# Fitting an antibody to a surface of arginines, valines and prolines

How can one antibody accommodate charged side chains, nonpolar ones and exposed backbone at once? This site on an HNH endonuclease signature motif containing protein from Rhodococcus posed that problem. Covering nonpolar surface releases ordered water, but burying charges and polar groups is costly unless they find partners. All structures and binding effects described here were predicted, and none were measured.

Target: HGAPVDARPGKRLVTAEQRVALIARDKGCAFPGCTCVPAWTDAHHIRHWANRGPTVMNNLVLLCRSHHRLMHRKSGFVVKWVIRIGADNKPWFVPPPSIDPGQHPRPANTTFKT

Starting antibody Fv: VH: EVQLVESGGGLVQPGGSLRLSCAASGFTFSEHNMNWVRQAPGKGLEWVGQIKNKAKGSTTHYAESVKGRFTISRDDSKNSLYLQMNSLKTEDTAVYYCARSDIVINFGLQNWGQGTTVTVSS VL: DIVMTQTPLSLSVTPGQPASISCKSSQSVVDSDGYTLYNWVLQKPGQSPQRLIYDIYDRYWGVPDRFSGSGSGTDFTLKISRVEAEDVGVYYCMQNRGPITFGQGTKLEIK

Here is the predicted structure of the unmutated complex.
Amino acid sequence: HGAPVDARPGKRLVTAEQRVALIARDKGCAFPGCTCVPAWTDAHHIRHWANRGPTVMNNLVLLCRSHHRLMHRKSGFVVKWVIRIGADNKPWFVPPPSIDPGQHPRPANTTFKT
Amino acid sequence: EVQLVESGGGLVQPGGSLRLSCAASGFTFSEHNMNWVRQAPGKGLEWVGQIKNKAKGSTTHYAESVKGRFTISRDDSKNSLYLQMNSLKTEDTAVYYCARSDIVINFGLQNWGQGTTVTVSS
Amino acid sequence: DIVMTQTPLSLSVTPGQPASISCKSSQSVVDSDGYTLYNWVLQKPGQSPQRLIYDIYDRYWGVPDRFSGSGSGTDFTLKISRVEAEDVGVYYCMQNRGPITFGQGTKLEIK
Repeated sequence: HGAPVDARPGKRLVTAEQRVALIARDKGCAFPGCTCVPAWTDAHHIRHWANRGPTVMNNLVLLCRSHHRLMHRKSGFVVKWVIRIGADNKPWFVPPPSIDPGQHPRPANTTFKT
Repeated sequence: EVQLVESGGGLVQPGGSLRLSCAASGFTFSEHNMNWVRQAPGKGLEWVGQIKNKAKGSTTHYAESVKGRFTISRDDSKNSLYLQMNSLKTEDTAVYYCARSDIVINFGLQNWGQGTTVTVSS
Repeated sequence: DIVMTQTPLSLSVTPGQPASISCKSSQSVVDSDGYTLYNWVLQKPGQSPQRLIYDIYDRYWGVPDRFSGSGSGTDFTLKISRVEAEDVGVYYCMQNRGPITFGQGTKLEIK
């Protein structure tokens, strides 16, 4: 985390330094309850690059392939989760109303994953 | 389903007092910030104030136009939000909405009630 | 307080045609972490307000894809690519960088 790691926010590709920081923060797939280890994750832009989402730590989160695909799903009754990095510097996931009508934010599982 | 239902509106003379209530259901009330927003007849929306969730100590914040006259409170055991309005003025005439927000995820105002009408007239 | 200024205040559109609403904030609505604290709200006739767009660009669940938001700095735009009868109402821009403030509203009508 921290400002120095975000030296090039206008580039699409996540830097090696950002990847290291993301692993330290997220410890693997950040989706609540997921046990996928860092080696099997990719950095996901919270606001999509095509929609002016910068490549910075507060717009990036690690997701495994399954949860990454879940974030891009566009079916009719869309199960779109919203992700934000909270003031606690941790990812939070807001379910769509179809999964949780109250849309309670769920914190990422930041417990060490093996 | 999330529901917010306001009540307690009515006709009151300038200088008078009125207490509005908002009954909440369909979400864990104590975990969310709550807001009052008003809309004068034929006019736009105006934020009145906010009360933070329980974890943030239920602290309150007010628009300058109502500071010192209005008090927001909540009762998490009853899933209820309140607006105590004192020293009412004719410019306080409006429909009053309660609205849910969350400090962790800044969606603005996620859910809105149907409103209750306050008329301040002599 | 951050002042939100909308233009136009009233808009009359033929069904199927595009509509565009501008909003200007008196100061930046981007926080120190880069989050944009800027939203659009719709109030249909006889109804309470409802969410439409958050973070400048992102549609809330259930909002049709004919609605899109854009902007940067202090200048923001809501566009409707093909106006439908159900789109009638008053559109408000809103910021939450500081105490919440709304624009004056733009009334959209079908002509």

HC and LC mark the antibody's heavy and light chains, and numbering is sequential along each chain. Each mutant was compared with the parent, the best design so far, and its substitutions were kept only where stated.

## The light-chain loops and the target's arginines

LC D55E lengthened a CDR-L2 aspartate that formed salt bridges with target R47 and R84 and a backbone hydrogen bond to R47. It was predicted to be deleterious. No reliable bound arrangement emerged, though the extra methylene may have misplaced the charge.

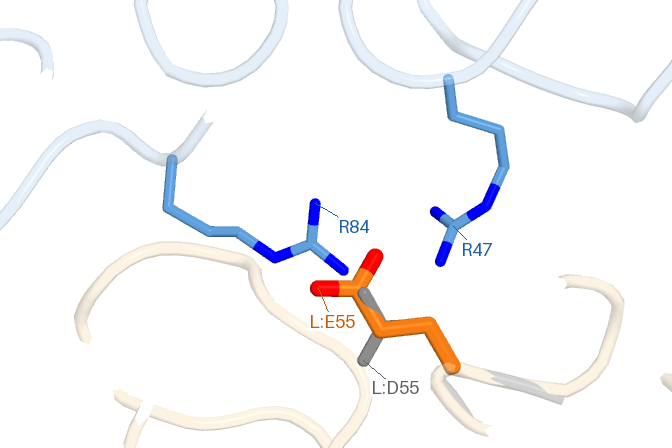
LC D55E is overlaid on the parent's pose near target R47 and R84, with the old side chain gray, the new one orange and target residues blue. In every panel, a dashed line is a polar contact in that particular model; some don't hold up in repeat predictions, and the text doesn't count them.

LC D55E+D58E+W61S combined that substitution with changes to D58, which grazed the same arginines, and W61, which lay against target P96 and P97. The predicted effect was strongly deleterious. The antibody could not be placed with confidence, and the added damage could not be assigned to either new substitution.

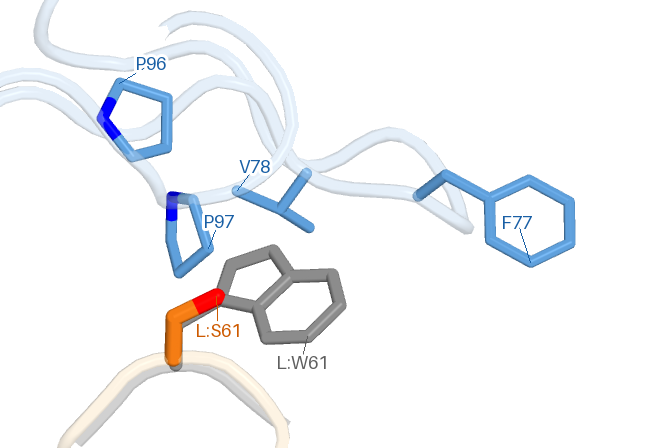
LC W61S is overlaid on the parent's pose beside target F77, V78, P96 and P97.

LC D33N exchanged an acid for an amide in CDR-L1, where the residue's backbone hydrogen-bonded to target N58. This was predicted to be beneficial, and the mutant became the parent. The same bond persisted, so the residue's contacts did not explain the gain.

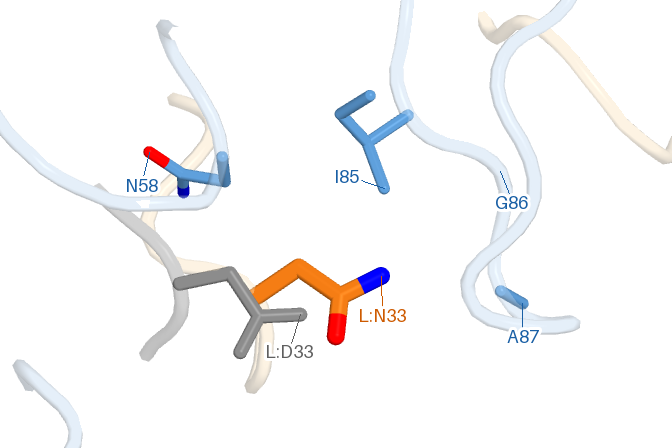
LC D33N is shown with target N58, I85, G86 and A87.

LC D55L replaced the aspartate that, in this parent, paired with target R84. It was predicted to be strongly deleterious. Leucine still touched R84 but could not compensate its charge. Together with the glutamate result, this suggested that both charge and short reach mattered.

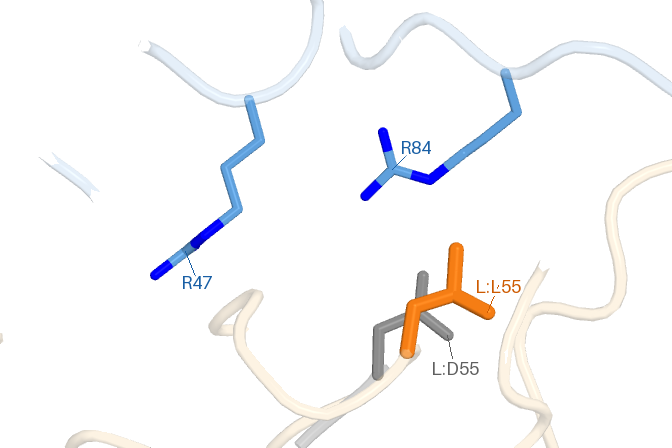
LC D55L is shown with target R47 and R84.

LC D58Q removed the charge from an aspartate that now formed a salt bridge with target R47. The prediction was strongly deleterious. Loss of that ion pair was a plausible cause, although there was no dependable model of the complex to inspect.

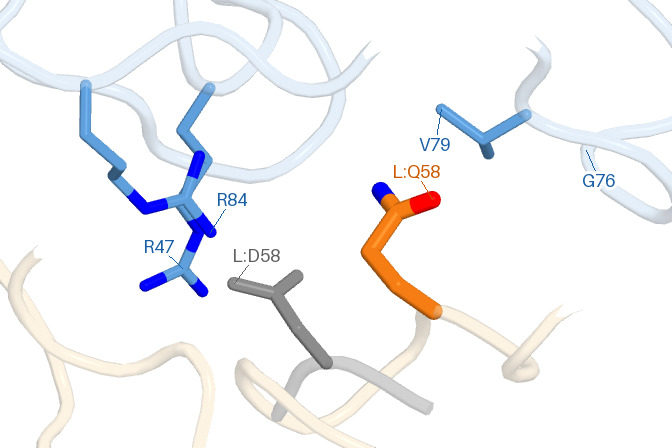
LC D58Q appears among target R47, G76, V79 and R84.

## Around the target's proline-rich loop

HC F27Q+T28H with LC N33D altered both chains. HC F27 had rested against target H104, HC T28 had hydrogen-bonded to it, and the LC N33 backbone had bonded to target N58. The combination was predicted to be strongly deleterious, and its placement was uncertain. Restoring the less favored aspartate probably contributed, but the heavy chain's share was unresolved.

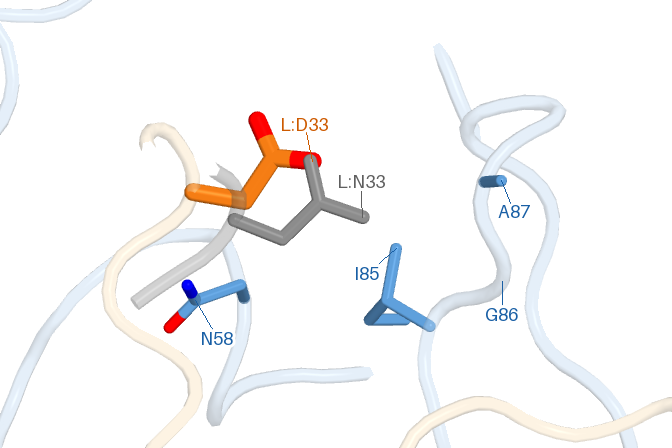
LC N33D is shown with target N58, I85, G86 and A87.

LC W61Y changed a tryptophan that spanned target V78, V82, V94, P96, P97 and Q103 and hydrogen-bonded to the K80 backbone. The exchange was predicted to be deleterious. Tyrosine retained only the V78 contact, suggesting that its smaller ring could not reproduce the indole's broad face and well-placed NH.

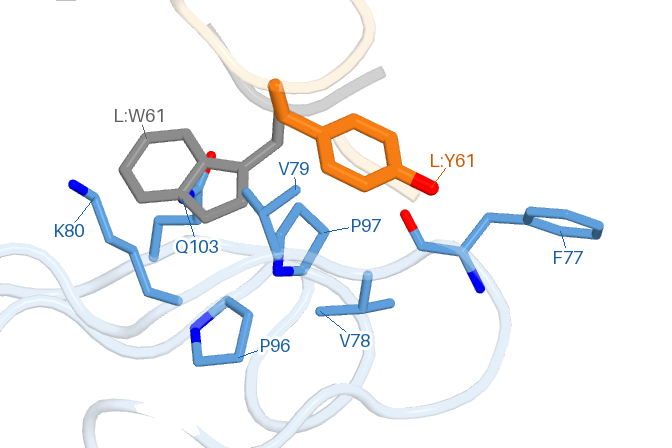
LC W61Y appears with target residues including V78, K80, P96, P97 and Q103.

HC V104F with LC W61D enlarged a valine touching target W92 and put an acid in place of that same tryptophan. The pair was predicted to be strongly deleterious. HC F104 reached target G86 as well as W92, whereas LC D61 kept only P97, and LC Y54 lost contact with target V82. Uncovering the nonpolar patch was the likelier cause, though neither substitution was tested alone.

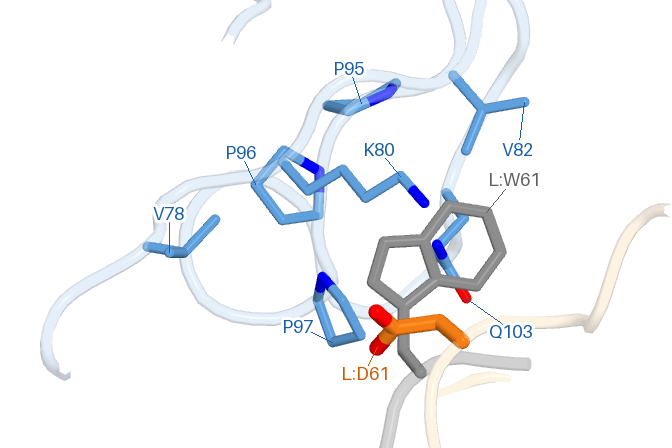
LC W61D appears with target residues including V78, V82, P96 and P97.

## CDR-H3 and the target's strands

HC I105V shortened a side chain lying against target R84, W92 and P105. It was predicted to be neutral. Valine retained only R84, and LC Y54 again lost target V82, so some contacts seemed dispensable.

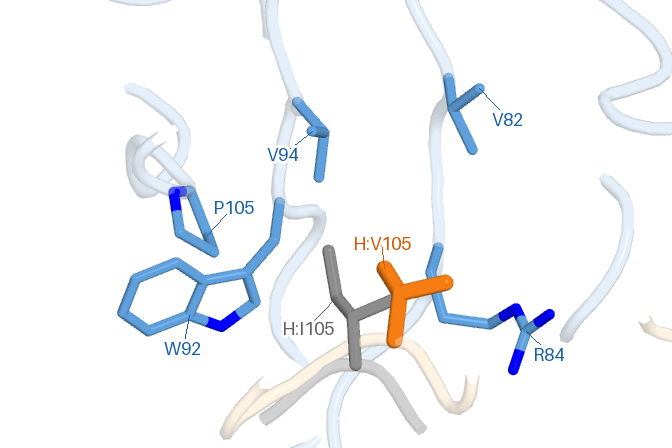
HC I105V is shown with target V82, R84, W92, V94 and P105.

HC I103A+F107L trimmed an isoleucine with no consistent target contact and replaced a phenylalanine touching target V82 and V94. Predicted to be beneficial, both substitutions passed into the parent. HC A103 remained unengaged, HC L107 met target V82 and R84, and LC Y57 gained contact with target R52. Leucine may have fitted the strand better, or alanine may have eased the loop's conformation.

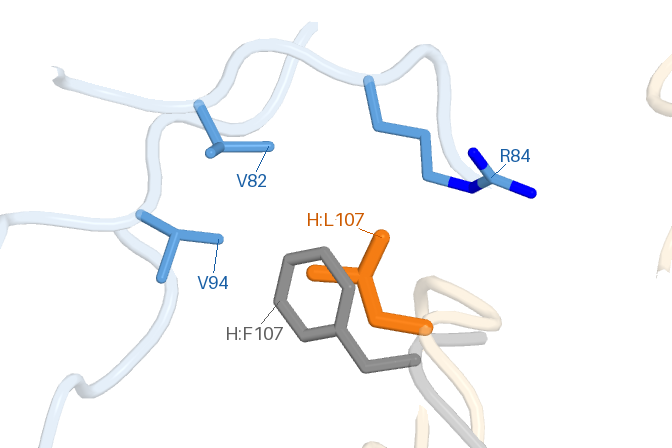
HC F107L is shown with target V82, R84 and V94.

## The light chain's aromatic residues

LC Y54V+W61Q replaced a framework tyrosine touching target V82 and the tryptophan covering the valine and proline patch. The mutant was predicted to be strongly deleterious. LC V54 only brushed target R84, while LC Q61 touched V79 and P97 without bonding to K80. LC Y57 also lost target R52. A new hydrogen bond from LC Y60 to target Q103 apparently could not offset the lost aromatic coverage.

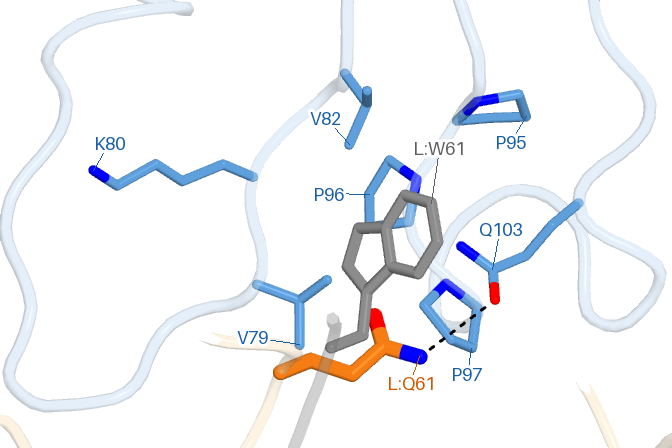
LC W61Q appears with target residues including V79, K80, P97 and Q103.

In LC Y35N+D58Y+W61D, the tryptophan changed along with target R47's salt-bridge partner and a tyrosine that lay against target N58, R84 and I85, bonding to the N58 and I85 backbones. The predicted result was strongly deleterious. LC N35 kept the R84 contact and I85 bond, LC Y58 touched R47 without pairing charges, and LC D61 scarcely reached the target. With polar and nonpolar contacts lost together, no single cause could be isolated.

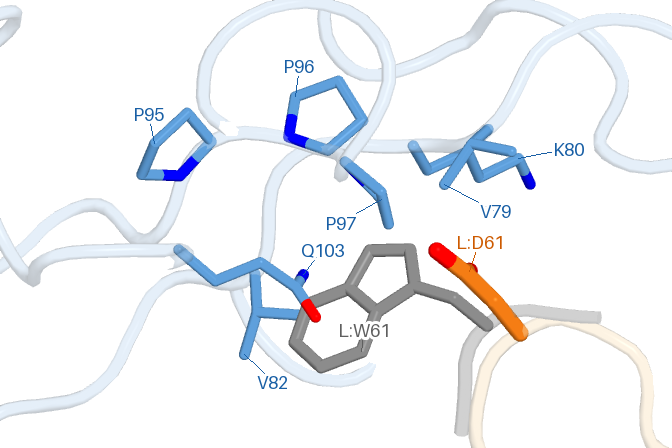
LC W61D appears with target residues including V79, K80, V82 and P97.

LC G34R+Y35D+D58T changed the same tyrosine and aspartate, plus a glycine that skimmed target N58. This set was predicted to be strongly deleterious. No trustworthy pose was obtained, leaving lost ring contacts, lost charge pairing and reduced backbone freedom as possible explanations.

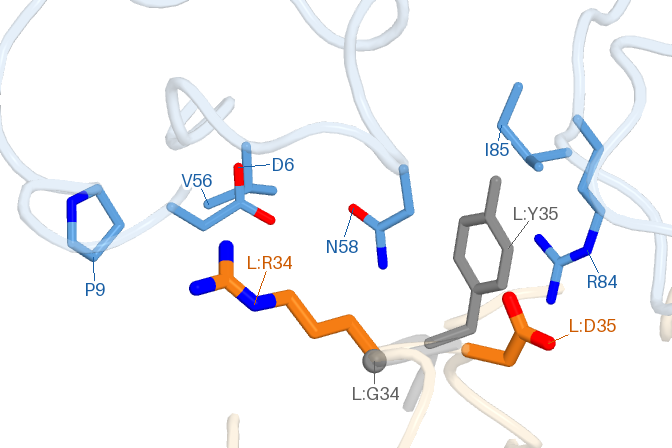
LC G34R and Y35D are overlaid on the parent's pose near target residues including N58, R84 and I85.

## Loop contacts around the core

LC R59K exchanged basic residues at a position in marginal contact with target K80. Its predicted effect was neutral. The lysine hydrogen-bonded to K80 through its own backbone, an interaction that probably depended little on which basic side chain was present.

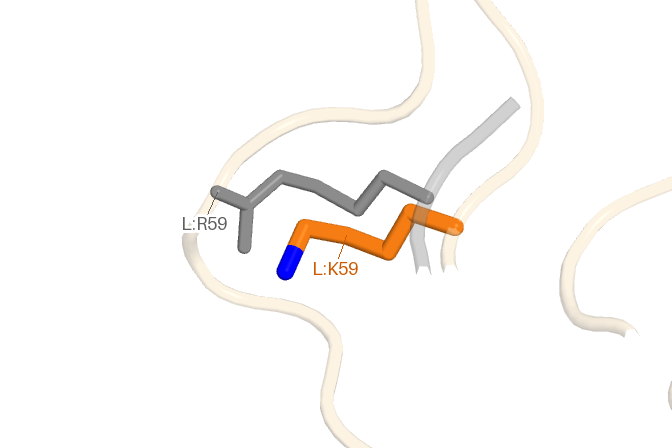
LC R59K is shown with no target residue close enough to draw.

HC T28S removed a methyl group from the threonine whose backbone and side chain bonded to target H104. This was predicted to be neutral. Only the backbone bond remained, suggesting that the side-chain bond contributed little.

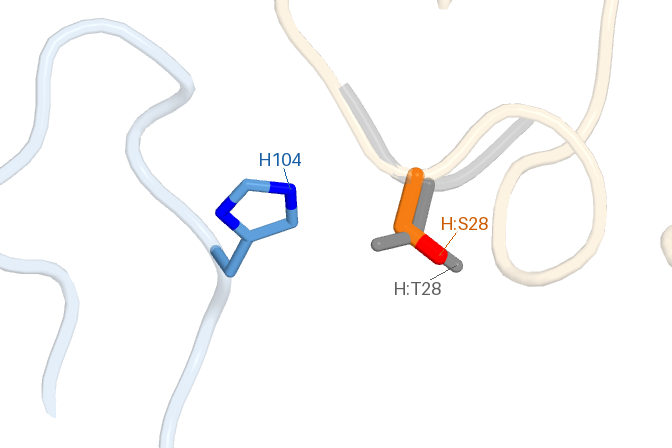
HC T28S is shown beside target H104.

HC D102Y+V104S with LC Y38L replaced an aspartate that grazed target P105, a valine that touched target W92 and bonded backbone to backbone with A87, and a tyrosine with no lasting target contact. The mutant was predicted to be beneficial and became the parent. HC Y102 lay against target V94 and P105 and bonded to the Q103 backbone, while HC S104 kept W92 but lost the A87 bond. Elsewhere, LC N33 gained a bond to the target I85 backbone, and HC I105 lost target P105. The new tyrosine's pairing of ring contact with hydrogen bonding offered a plausible explanation, but its contribution was not isolated.

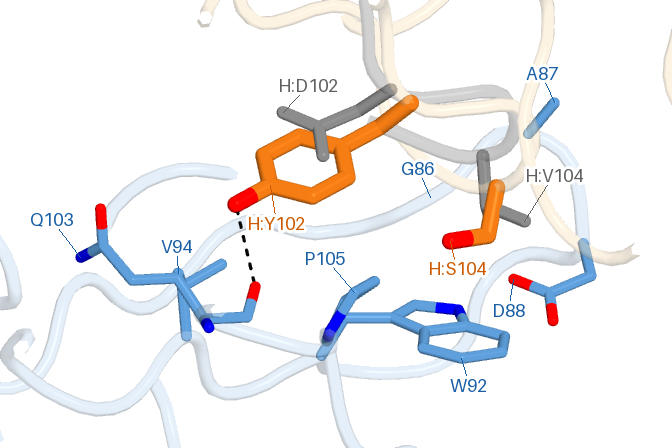
HC D102Y and V104S appear with target residues including A87, W92, V94, Q103 and P105.

## The interface as a whole

The best design carried HC D102Y+I103A+V104S+F107L and LC D33N+Y38L. Together, these substitutions were predicted to be strongly beneficial relative to the start, and the interface was modelled with confidence.

Final antibody Fv: VH: EVQLVESGGGLVQPGGSLRLSCAASGFTFSEHNMNWVRQAPGKGLEWVGQIKNKAKGSTTHYAESVKGRFTISRDDSKNSLYLQMNSLKTEDTAVYYCARSYASINLGLQNWGQGTTVTVSS VL: DIVMTQTPLSLSVTPGQPASISCKSSQSVVDSNGYTLLNWVLQKPGQSPQRLIYDIYDRYWGVPDRFSGSGSGTDFTLKISRVEAEDVGVYYCMQNRGPITFGQGTKLEIK

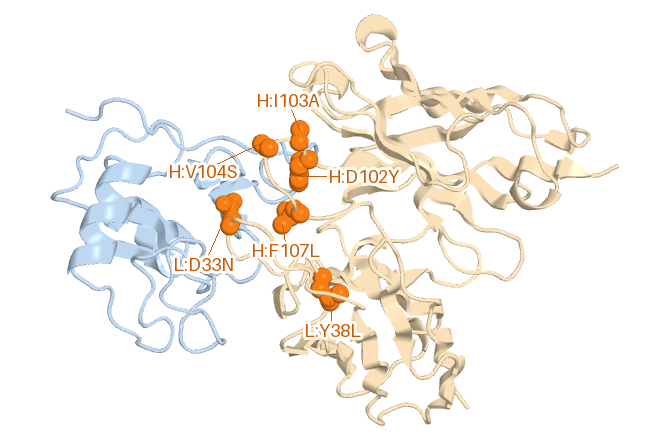
The final complex shows the target in pale blue, the antibody in pale orange and side chains that differ from the start as orange spheres.

The predictions favored short acids opposite the target's arginines, with LC D55 facing R84 and LC D58 facing R47. They also favored tryptophan at LC 61, covering target V82, V94, P96 and P97 while bonding to the K80 backbone, and asparagine over aspartate at LC 33.

Evidence from combined substitutions was less direct. It supported keeping LC Y35 and Y54, and it favored a CDR-H3 with tyrosine at HC 102, small residues at 103 and 104, and leucine at 107 against target V82 and R84. Conservative exchanges were tolerated at HC 28, HC 105 and LC 59.

The changes to avoid, by these predictions, were lengthening LC D55, removing the charge at LC 55 or 58, and shrinking LC W61, even to another aromatic residue.